# Designing a minibinder against a GH16 domain

The site on this GH16 domain-containing protein from Actinomycetes posed a mixed chemical problem. Acidic side chains, which are costly to strip of water, lay among aromatic rings, aliphatic patches and exposed strand backbone, and one 92-residue binder had to accommodate them all.

Target sequence: MNPAKWATCYPWNDGGCTNRGSGEVEWYLPSQVAVAGGTATLSAVRKDTAGTDGKVYPWLSGMLSTGAPSTNADTRFAFTYGYAEALIKMPAQDLLFPAFWLLPADRPWPPEIDIVEIIGSRTRAWMTLHWKDAAGILQSQHGTYGPVDFSADYHDFAIAWEPSSLTWYVDGVPRFSITDPSVVPSTPMELLFTLAIGIPRPPPTGVDDGTMSIRHVRVWQK

Starting binder: MSKQEKALKKVEKLIREQKSEELLKFIKKLSKEDIKYIKKNIDYNAKRRIEYLIGFVYPDKFESEVTSSDSAEEIAKKLNLKLYDLSFDDED

Co-folded model of the target and the binder:
Amino acid sequence: MNPAKWATCYPWNDGGCTNRGSGEVEWYLPSQVAVAGGTATLSAVRKDTAGTDGKVYPWLSGMLSTGAPSTNADTRFAFTYGYAEALIKMPAQDLLFPAFWLLPADRPWPPEIDIVEIIGSRTRAWMTLHWKDAAGILQSQHGTYGPVDFSADYHDFAIAWEPSSLTWYVDGVPRFSITDPSVVPSTPMELLFTLAIGIPRPPPTGVDDGTMSIRHVRVWQK
Amino acid sequence: MSKQEKALKKVEKLIREQKSEELLKFIKKLSKEDIKYIKKNIDYNAKRRIEYLIGFVYPDKFESEVTSSDSAEEIAKKLNLKLYDLSFDDED
């Protein structure tokens, strides 16, 4: 794993190796990220893991981010507008929560662009924008696509991000769009891959591990 | 405490306790006005968790299809000014 390109944890609060307040139940560690043959593999395993925050997490998992190494450091890579894509083979197990998504490099959150989330079923992709409206209220809008067994092979997931529109693509075909320029993000955003657990609910007994494999991460920008 | 405030607290409790089946059954009994109240007043992450749970259990209720006029190829050509390749290499 090249630390000049990728972080394996969130940069905030010295213990950002989980998404606090989300309902997720994993702790992320570098041990769960493997790079070989042009592929990054994130591995989740049901294993009690002590977080640096003093809590025990029932799952150990992996993540990747182009974000900063710490709260006050420069981001490794961010872009504003363009086309971002990755080839992803999703976990074979339902109720793991893999995602490819964008967060603001410059704060604050929101906005958030979720290029793809698998939420419960491995056969349905979710594509979501989160924003804060003019009244300061958190909003979201999503589309879904399926059924397709996203674990059977690699699929291309992409976002086309223009000043007046967002278009989500699966395997080169548009599947969801937002064309309201008042909600489209306009500040630099970082790339993330996370294999989270706990959303929409924890996996049942017998689902004890899974992987997310990632290839060909590309951004096209002006 | 009003009927709607009690319903909100029960929804929050069921989410916190991870009682998904009980949560869905309770929500099914609520009036449209009670649901509107809960959506307005519930924590954003809790609202998202409910929506995700409903989408998992009842996937046919989340039909969304929006088509763009541009193909991925058209967008890539319009924006193909500079490639930043973040792909992975084997590490030594």

All structures and binding effects here were computed rather than measured, and may be mistaken. Each round mutated the parent, meaning the best design up to that point. Residues belong to the binder unless identified as the target's.

## The loops and the C-terminal tail

Round 1 combined E63K, E65K and L86M. Glu63 had no stable partner, Glu65 grazed target Arg175, and Leu86 rested against target Phe77, Leu191 and Val217. Once these mutations were made, the predicted interaction was strengthened, and the variant became the parent.

Met86 gave up target Leu191 but reached target Lys5 and Trp6, while Lys65 formed backbone hydrogen bonds with target Ser177. Lys63 stayed free. The flexible methionine may have fitted this aromatic patch better, though no mutation was tested separately.

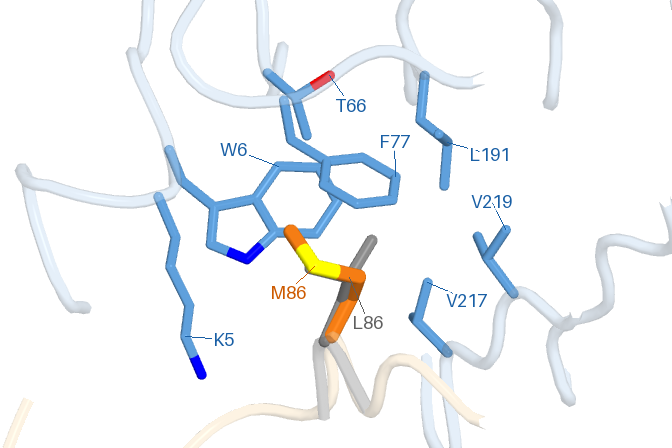
L86M beside target Lys5, Trp6, Phe77 and Val217, with the old side chain gray, the new one orange and target residues blue. The close-ups each come from a single predicted structure, whose polar contacts are dashed; the description keeps to bonds found in a majority of the models.

Round 2 tried K65S, D89V and D90W. Lys65 had bonded to target Ser177, Asp89 had brushed target Val35, and Asp90 had hydrogen-bonded to the backbone of target Gly37 and Gly38. Set against the parent, the variant was predicted to be a much weaker binder. Ser65 kept a backbone bond, but Trp90 traded its position's hydrogen bonds for contact with target Val35, possibly a poor exchange.

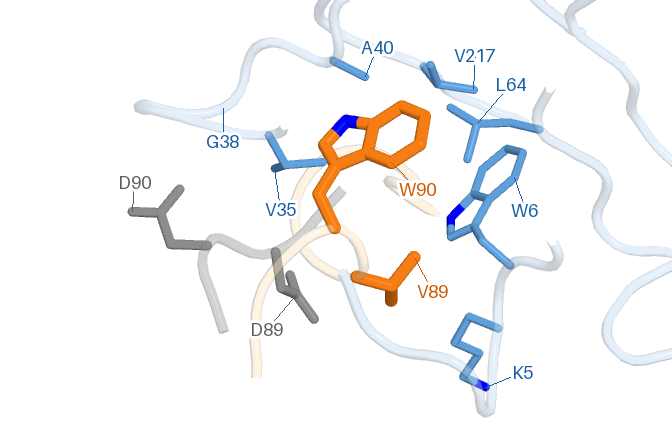
D90W and D89V near target Val35 and Gly38, with the old binder laid onto the new pose.

Round 3 introduced R48Y, A72M, I75E and L81I. On the target, Arg48 had met His130, Ala72 had met Tyr83 and Tyr169, Ile75 had grazed Ala160 and Glu162, and Leu81 had leaned on Trp220. With these applied, modelled binding went down sharply. Met72 gained contacts, but Glu75 put a negative charge near target Glu162, and Ile81 lost most of its packing. Repulsion and looser packing may both have contributed.

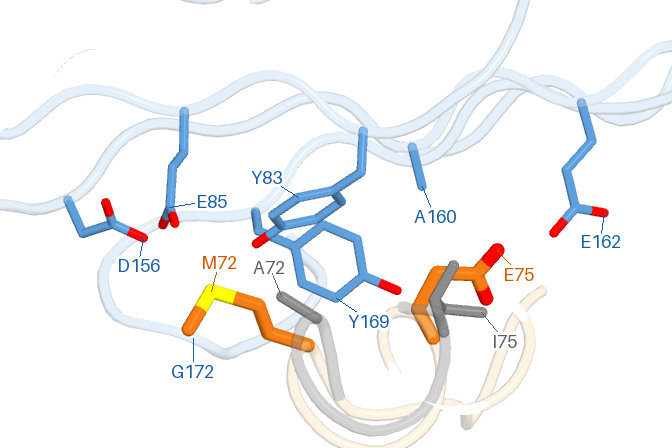
A72M and I75E with target Tyr83, Ala160, Glu162 and Tyr169.

## Helix 4 and the loop beyond it

Round 4 made one mutation, G55V, where glycine had only skimmed target Trp126. For this variant the interface was predicted to bind better, and it became the parent.

Val55 nestled against target Ile119, Trp126 and His142, suggesting that its branched hydrocarbon filled space that glycine had left empty. Other helix contacts changed too. Arg48 gained salt bridges to target Glu112 and Asp114, and Lys47 bonded to the backbone of target Leu138, although Tyr44, Tyr52 and Leu53 each lost some packing.

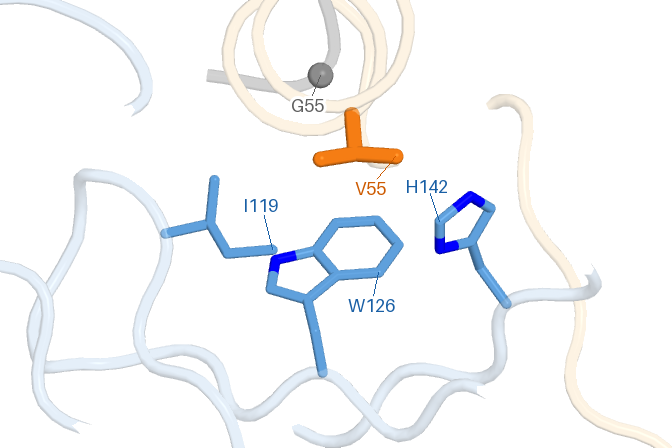
G55V with target Ile119, Trp126 and His142.

Round 5 combined F56W, Y84V, D89N and D90I. Phe56 had covered target Leu95, Ile119, Gly120, Pro200 and Arg201, Tyr84 had paired with target Val219, and the aspartates had lain by target Val35, Gly37 and Gly38. Once the mutations were made, the computed interaction was severely undermined. Val84 preserved the strand contacts, but Trp56 lost target Ile119 and Pro200, and Ile90 could not replace aspartate's hydrogen bonds. Either loss could have mattered.

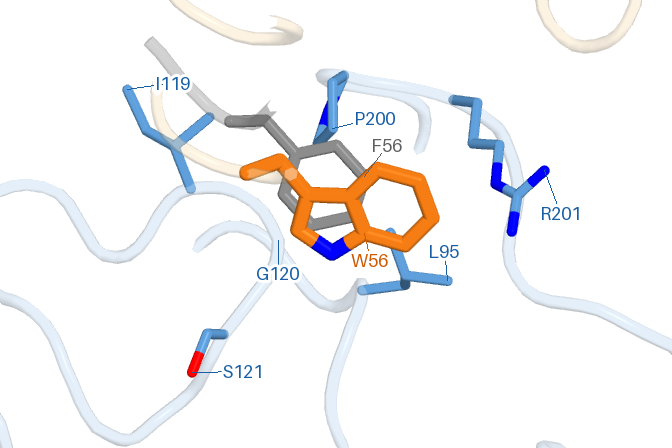
F56W with target Leu95, Ile119, Pro200 and Arg201.

Round 6 tested V66T, A72G and K82E. Val66 had sat against target Pro174 and Arg175, Ala72 against target Tyr83 and Tyr169, and Lys82 had paired backbones with target Gln221. Relative to the parent, this was a far weaker predicted binder. The backbone pairing survived, but Thr66 and Gly72 made only glancing contact, so reduced nonpolar packing was a plausible cause.

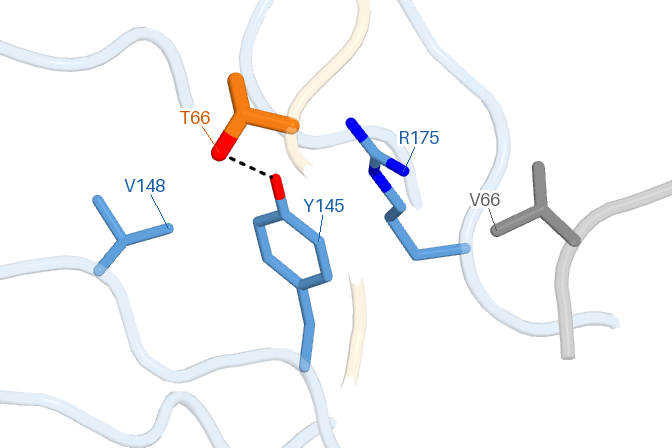
V66T near target Tyr145, Val148 and Arg175, with the old binder laid onto the new pose.

Round 7 made V55S alone, replacing the valine that touched target Ile119, Trp126 and His142. With serine there, expected binding fell steeply. Ser55 hydrogen-bonded to target Arg124 and kept target Trp126, but lost the other packing, and Arg48 lost its bridge to target Glu112. Since valine outperformed both glycine and serine, the position appeared to need nonpolar bulk more than a hydrogen bond.

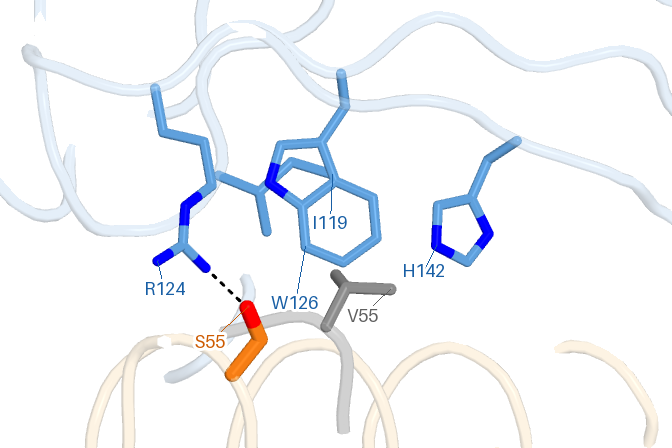
V55S with target Ile119, Arg124, Trp126 and His142.

Round 8 brought S64Y, S71L and K82S. Ser64 had bonded to the backbone of target Thr144, Ser71 had grazed target Tyr169 and Gly172, and Lys82 had paired with target Gln221. The modelled interface bound far worse. The binder could not be placed reliably, leaving its new contacts unknown, though tyrosine may have been too large for the serine's site.

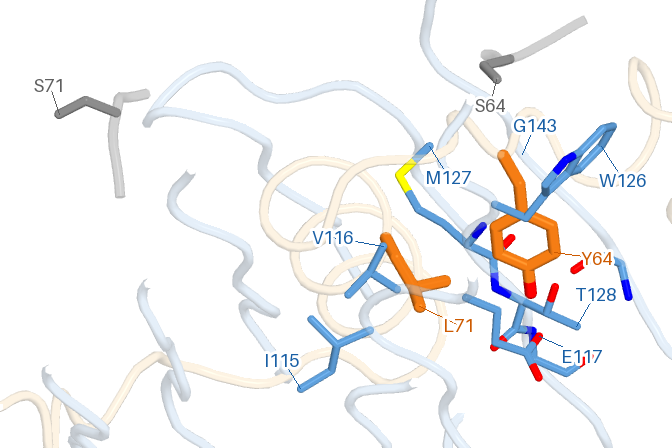
S64Y and S71L laid onto the earlier pose, with target Trp126, Thr128 and Gly143.

Round 9 joined S20G, Y52F, F62L and E91V. Tyr52 had hydrogen-bonded to target Asp114, Glu117 and His130, and Phe62 had lain against target Trp126 and His142. Ser20 had skimmed target Arg201, and Glu91 had been free. After these changes the predicted interaction was greatly weakened, and no dependable arrangement emerged. Removing tyrosine's hydroxyl from a polar cluster was a reasonable suspect, but it was not isolated.

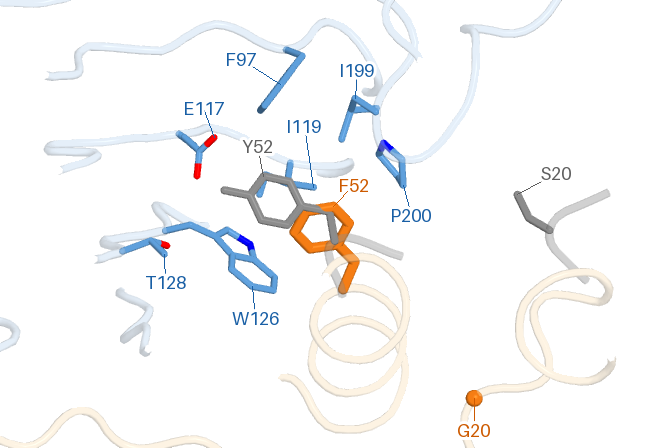
Y52F and S20G with target Phe97, Glu117, Ile119 and Ile199.

## The binder strand and its approach

Round 10 changed only L81H. Leu81 had contacted target Gly82, Trp220, Gln221 and Lys222. The variant was predicted to be roughly equivalent to the parent, which was retained. His81 merely brushed target Trp220, and Leu79 lost target Glu162, suggesting that this packing contributed little.

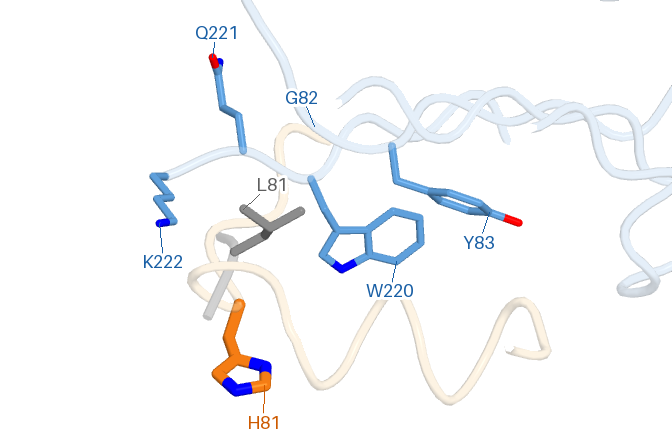
L81H with target Gly82, Trp220, Gln221 and Lys222.

Round 11 applied N45D, N80K and L83V. Asn45 had bonded to the backbone of target Gly21, Asn80 had grazed target Lys222, and Leu83 had rested on target Arg218 and Trp220. With all three applied, computed binding dropped heavily, and the binder's placement was uncertain. Aspartate lacks asparagine's side-chain hydrogen-bond donor and valine has less reach than leucine, so either might have been responsible.

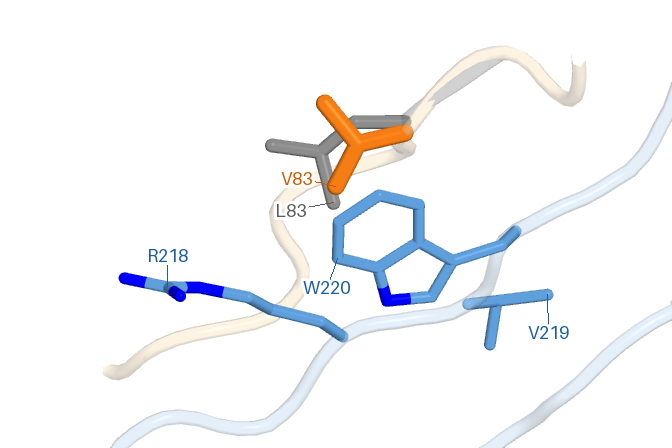
L83V with target Arg218, Val219 and Trp220.

## Around the target's aromatic and acidic clusters

Round 12 combined L53S, F62Y, A72S and E91R. Leu53 had brushed target Pro200, Phe62 had met target Trp126 and His142, Ala72 had met target Tyr83 and Tyr169, and Glu91 had lacked a partner. This interface was predicted to bind much worse. No trustworthy structure explained why, although adding hydroxyls at three nonpolar positions may have raised the cost of shedding water.

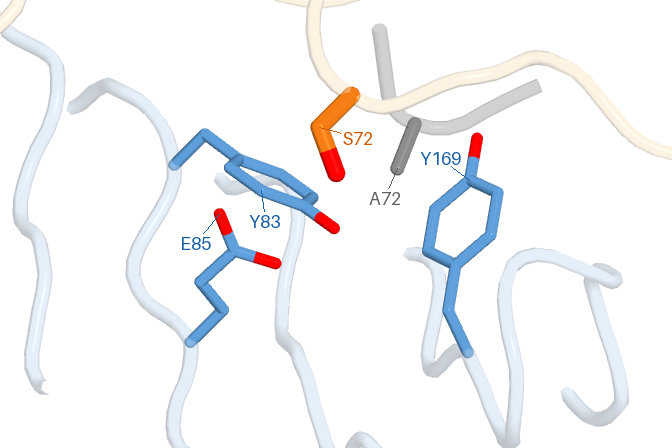
A72S laid onto the earlier pose, with target Tyr83, Glu85 and Tyr169.

Round 13 tried Q18V, F62T, S68W and L79A. Gln18 had touched target Pro202, Phe62 target Trp126 and His142, and Leu79 target Glu162, while Ser68 had skimmed target Thr167 and Pro174. Once these were made, the modelled interaction was badly undermined. Val18 kept its contact, but Trp68 and Ala79 had no lasting partners. Thr62 swapped aromatic packing for a hydrogen bond to target Thr144, which probably could not offset the losses.

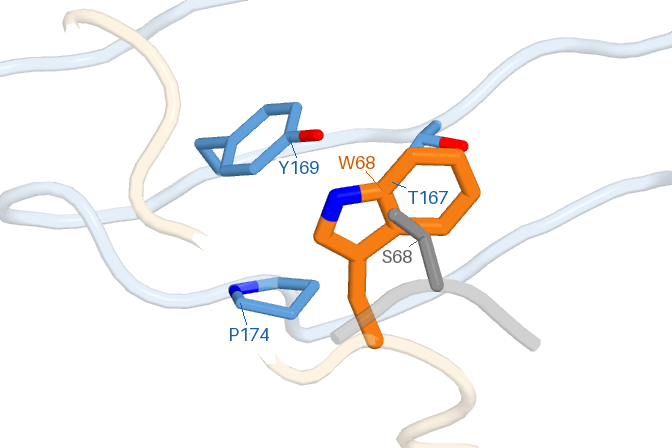
S68W with target Thr167, Tyr169 and Pro174.

Round 14 introduced R48D, N80Q and S87D. Arg48 had formed salt bridges with target Glu112, Asp114 and Glu117, Asn80 had grazed target Lys222, and Ser87 had bonded to target Val217. Compared with the parent, the variant was expected to be a far weaker binder. Its position could not be established, but placing a carboxylate against three others would probably have replaced attraction with repulsion.

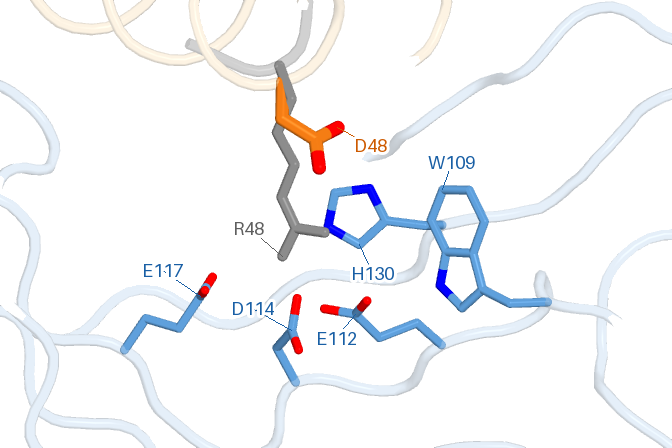
R48D laid onto the earlier pose, with target Glu112, Asp114 and Glu117.

Round 15 tested R48H, V66Q, D70Y and M86F. Arg48 had bridged the same acids, Val66 had met target Pro174 and Arg175, Asp70 had bonded through its backbone to target Tyr169, and Met86 had reached target Lys5 and Trp6. With this set applied, predicted binding went far down. His48 bonded to target Ser140 instead of the acids, Gln66 disengaged, and Phe86 lost target Lys5 and Trp6. Histidine's mostly neutral ring was likely one of several liabilities.

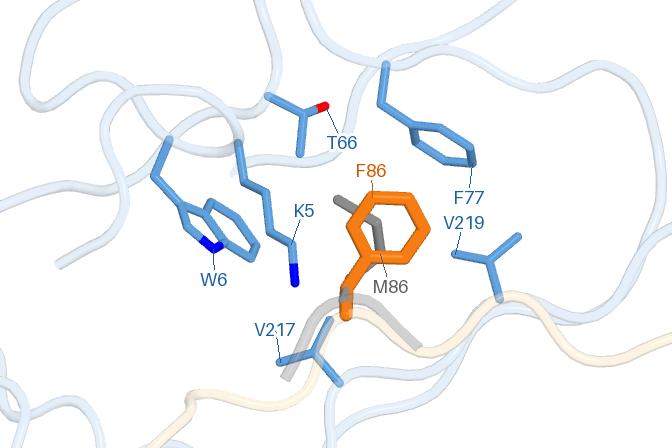
M86F with target Lys5, Trp6, Phe77 and Val217.

Round 16 made F56Q, P59L, S64Y and L81W. Phe56 had covered the patch around target Leu95 and Ile119, Pro59 had touched target Trp126, Ser64 had bonded to target Thr144, and Leu81 had met target Trp220. The computed interface bound far worse, with no reliable geometry. Polar glutamine may have suited the nonpolar patch poorly. S64Y had also accompanied the similar result in round 8, though it was never tested alone.

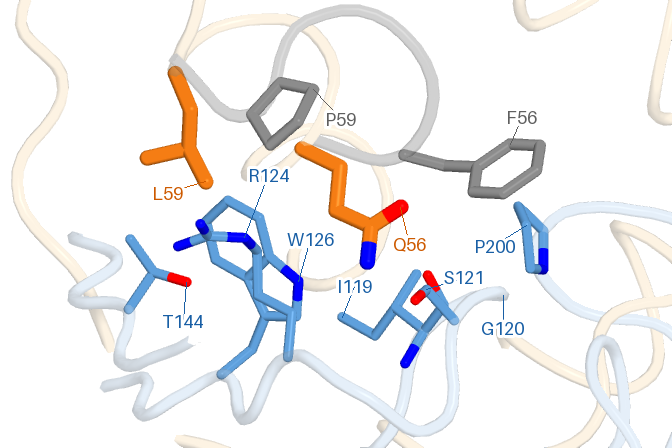
F56Q and P59L laid onto the earlier pose, with target Ile119, Trp126 and Pro200.

## Helices 3 and 5

Round 17 combined K39Y, S68T, I75F and L79Y. Lys39 had lacked a stable partner, Ser68 had skimmed target Thr167 and Pro174, Ile75 had grazed target Ala160 and Tyr169, and Leu79 had rested on target Glu162. Once these mutations were made, the predicted interaction was strengthened, and the variant replaced the parent.

Tyr39 and Tyr79 each combined packing with a hydrogen bond, to target Gln139 and Glu162 respectively. Thr68 settled against target Thr167 and Pro174, and Phe75 against target Tyr83, Ala160 and Glu162. Larger neutral side chains seemed to firm up loose contacts, although their separate contributions remained unknown.

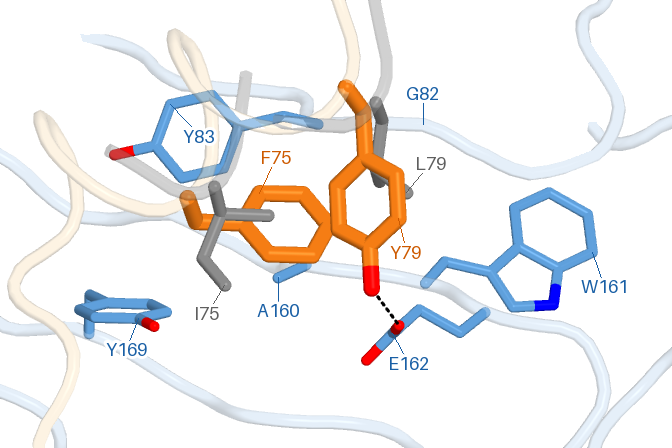
I75F and L79Y with target Tyr83, Ala160 and Glu162.

## The whole interface

The best design came from round 17 and was predicted to bind far better than the start, with a confidently modelled interface. It carried K39Y, G55V, E63K, E65K, S68T, I75F, L79Y and L86M.

Final binder: MSKQEKALKKVEKLIREQKSEELLKFIKKLSKEDIKYIYKNIDYNAKRRIEYLIVFVYPDKFKSKVTTSDSAEEFAKKYNLKLYDMSFDDED

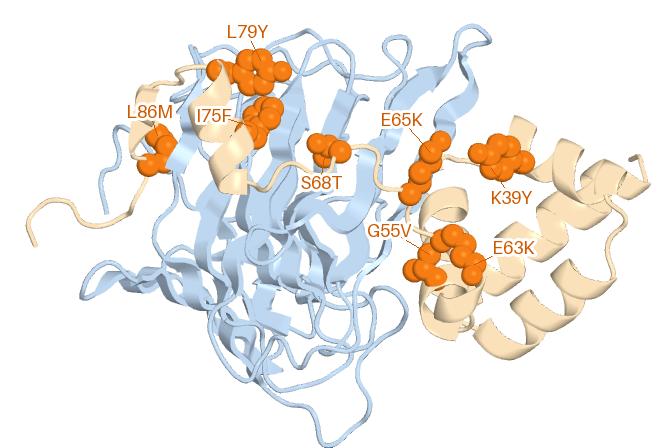
The final complex, with the target pale blue, the binder pale orange and side chains that differ from the start as orange spheres.

The predictions favored a helix 4 that matched both sides of the target's chemistry. Positive Arg48 and the hydroxyl of Tyr52 faced the acidic cluster, while Val55 and Phe56, joined by Phe62 in the following loop, covered neighboring nonpolar surface. The case for a compact hydrophobic residue at 55 was the clearest, because single mutations supported it. The other preferences were inferred from combined changes.

Further along, the models favored small residues at 64 and 72, nonpolar valine at 66, threonine at 68, aromatics at 39, 75 and 79, and flexible methionine at 86. Residues 82, 84, 86 and 87 held the target's backbone through their own, while position 81 tolerated histidine. The predictions argued against glycine or serine at 55 and, less directly, against acids at 48 or 75, bulk at 64, and giving up aromatic packing at 56 or 62.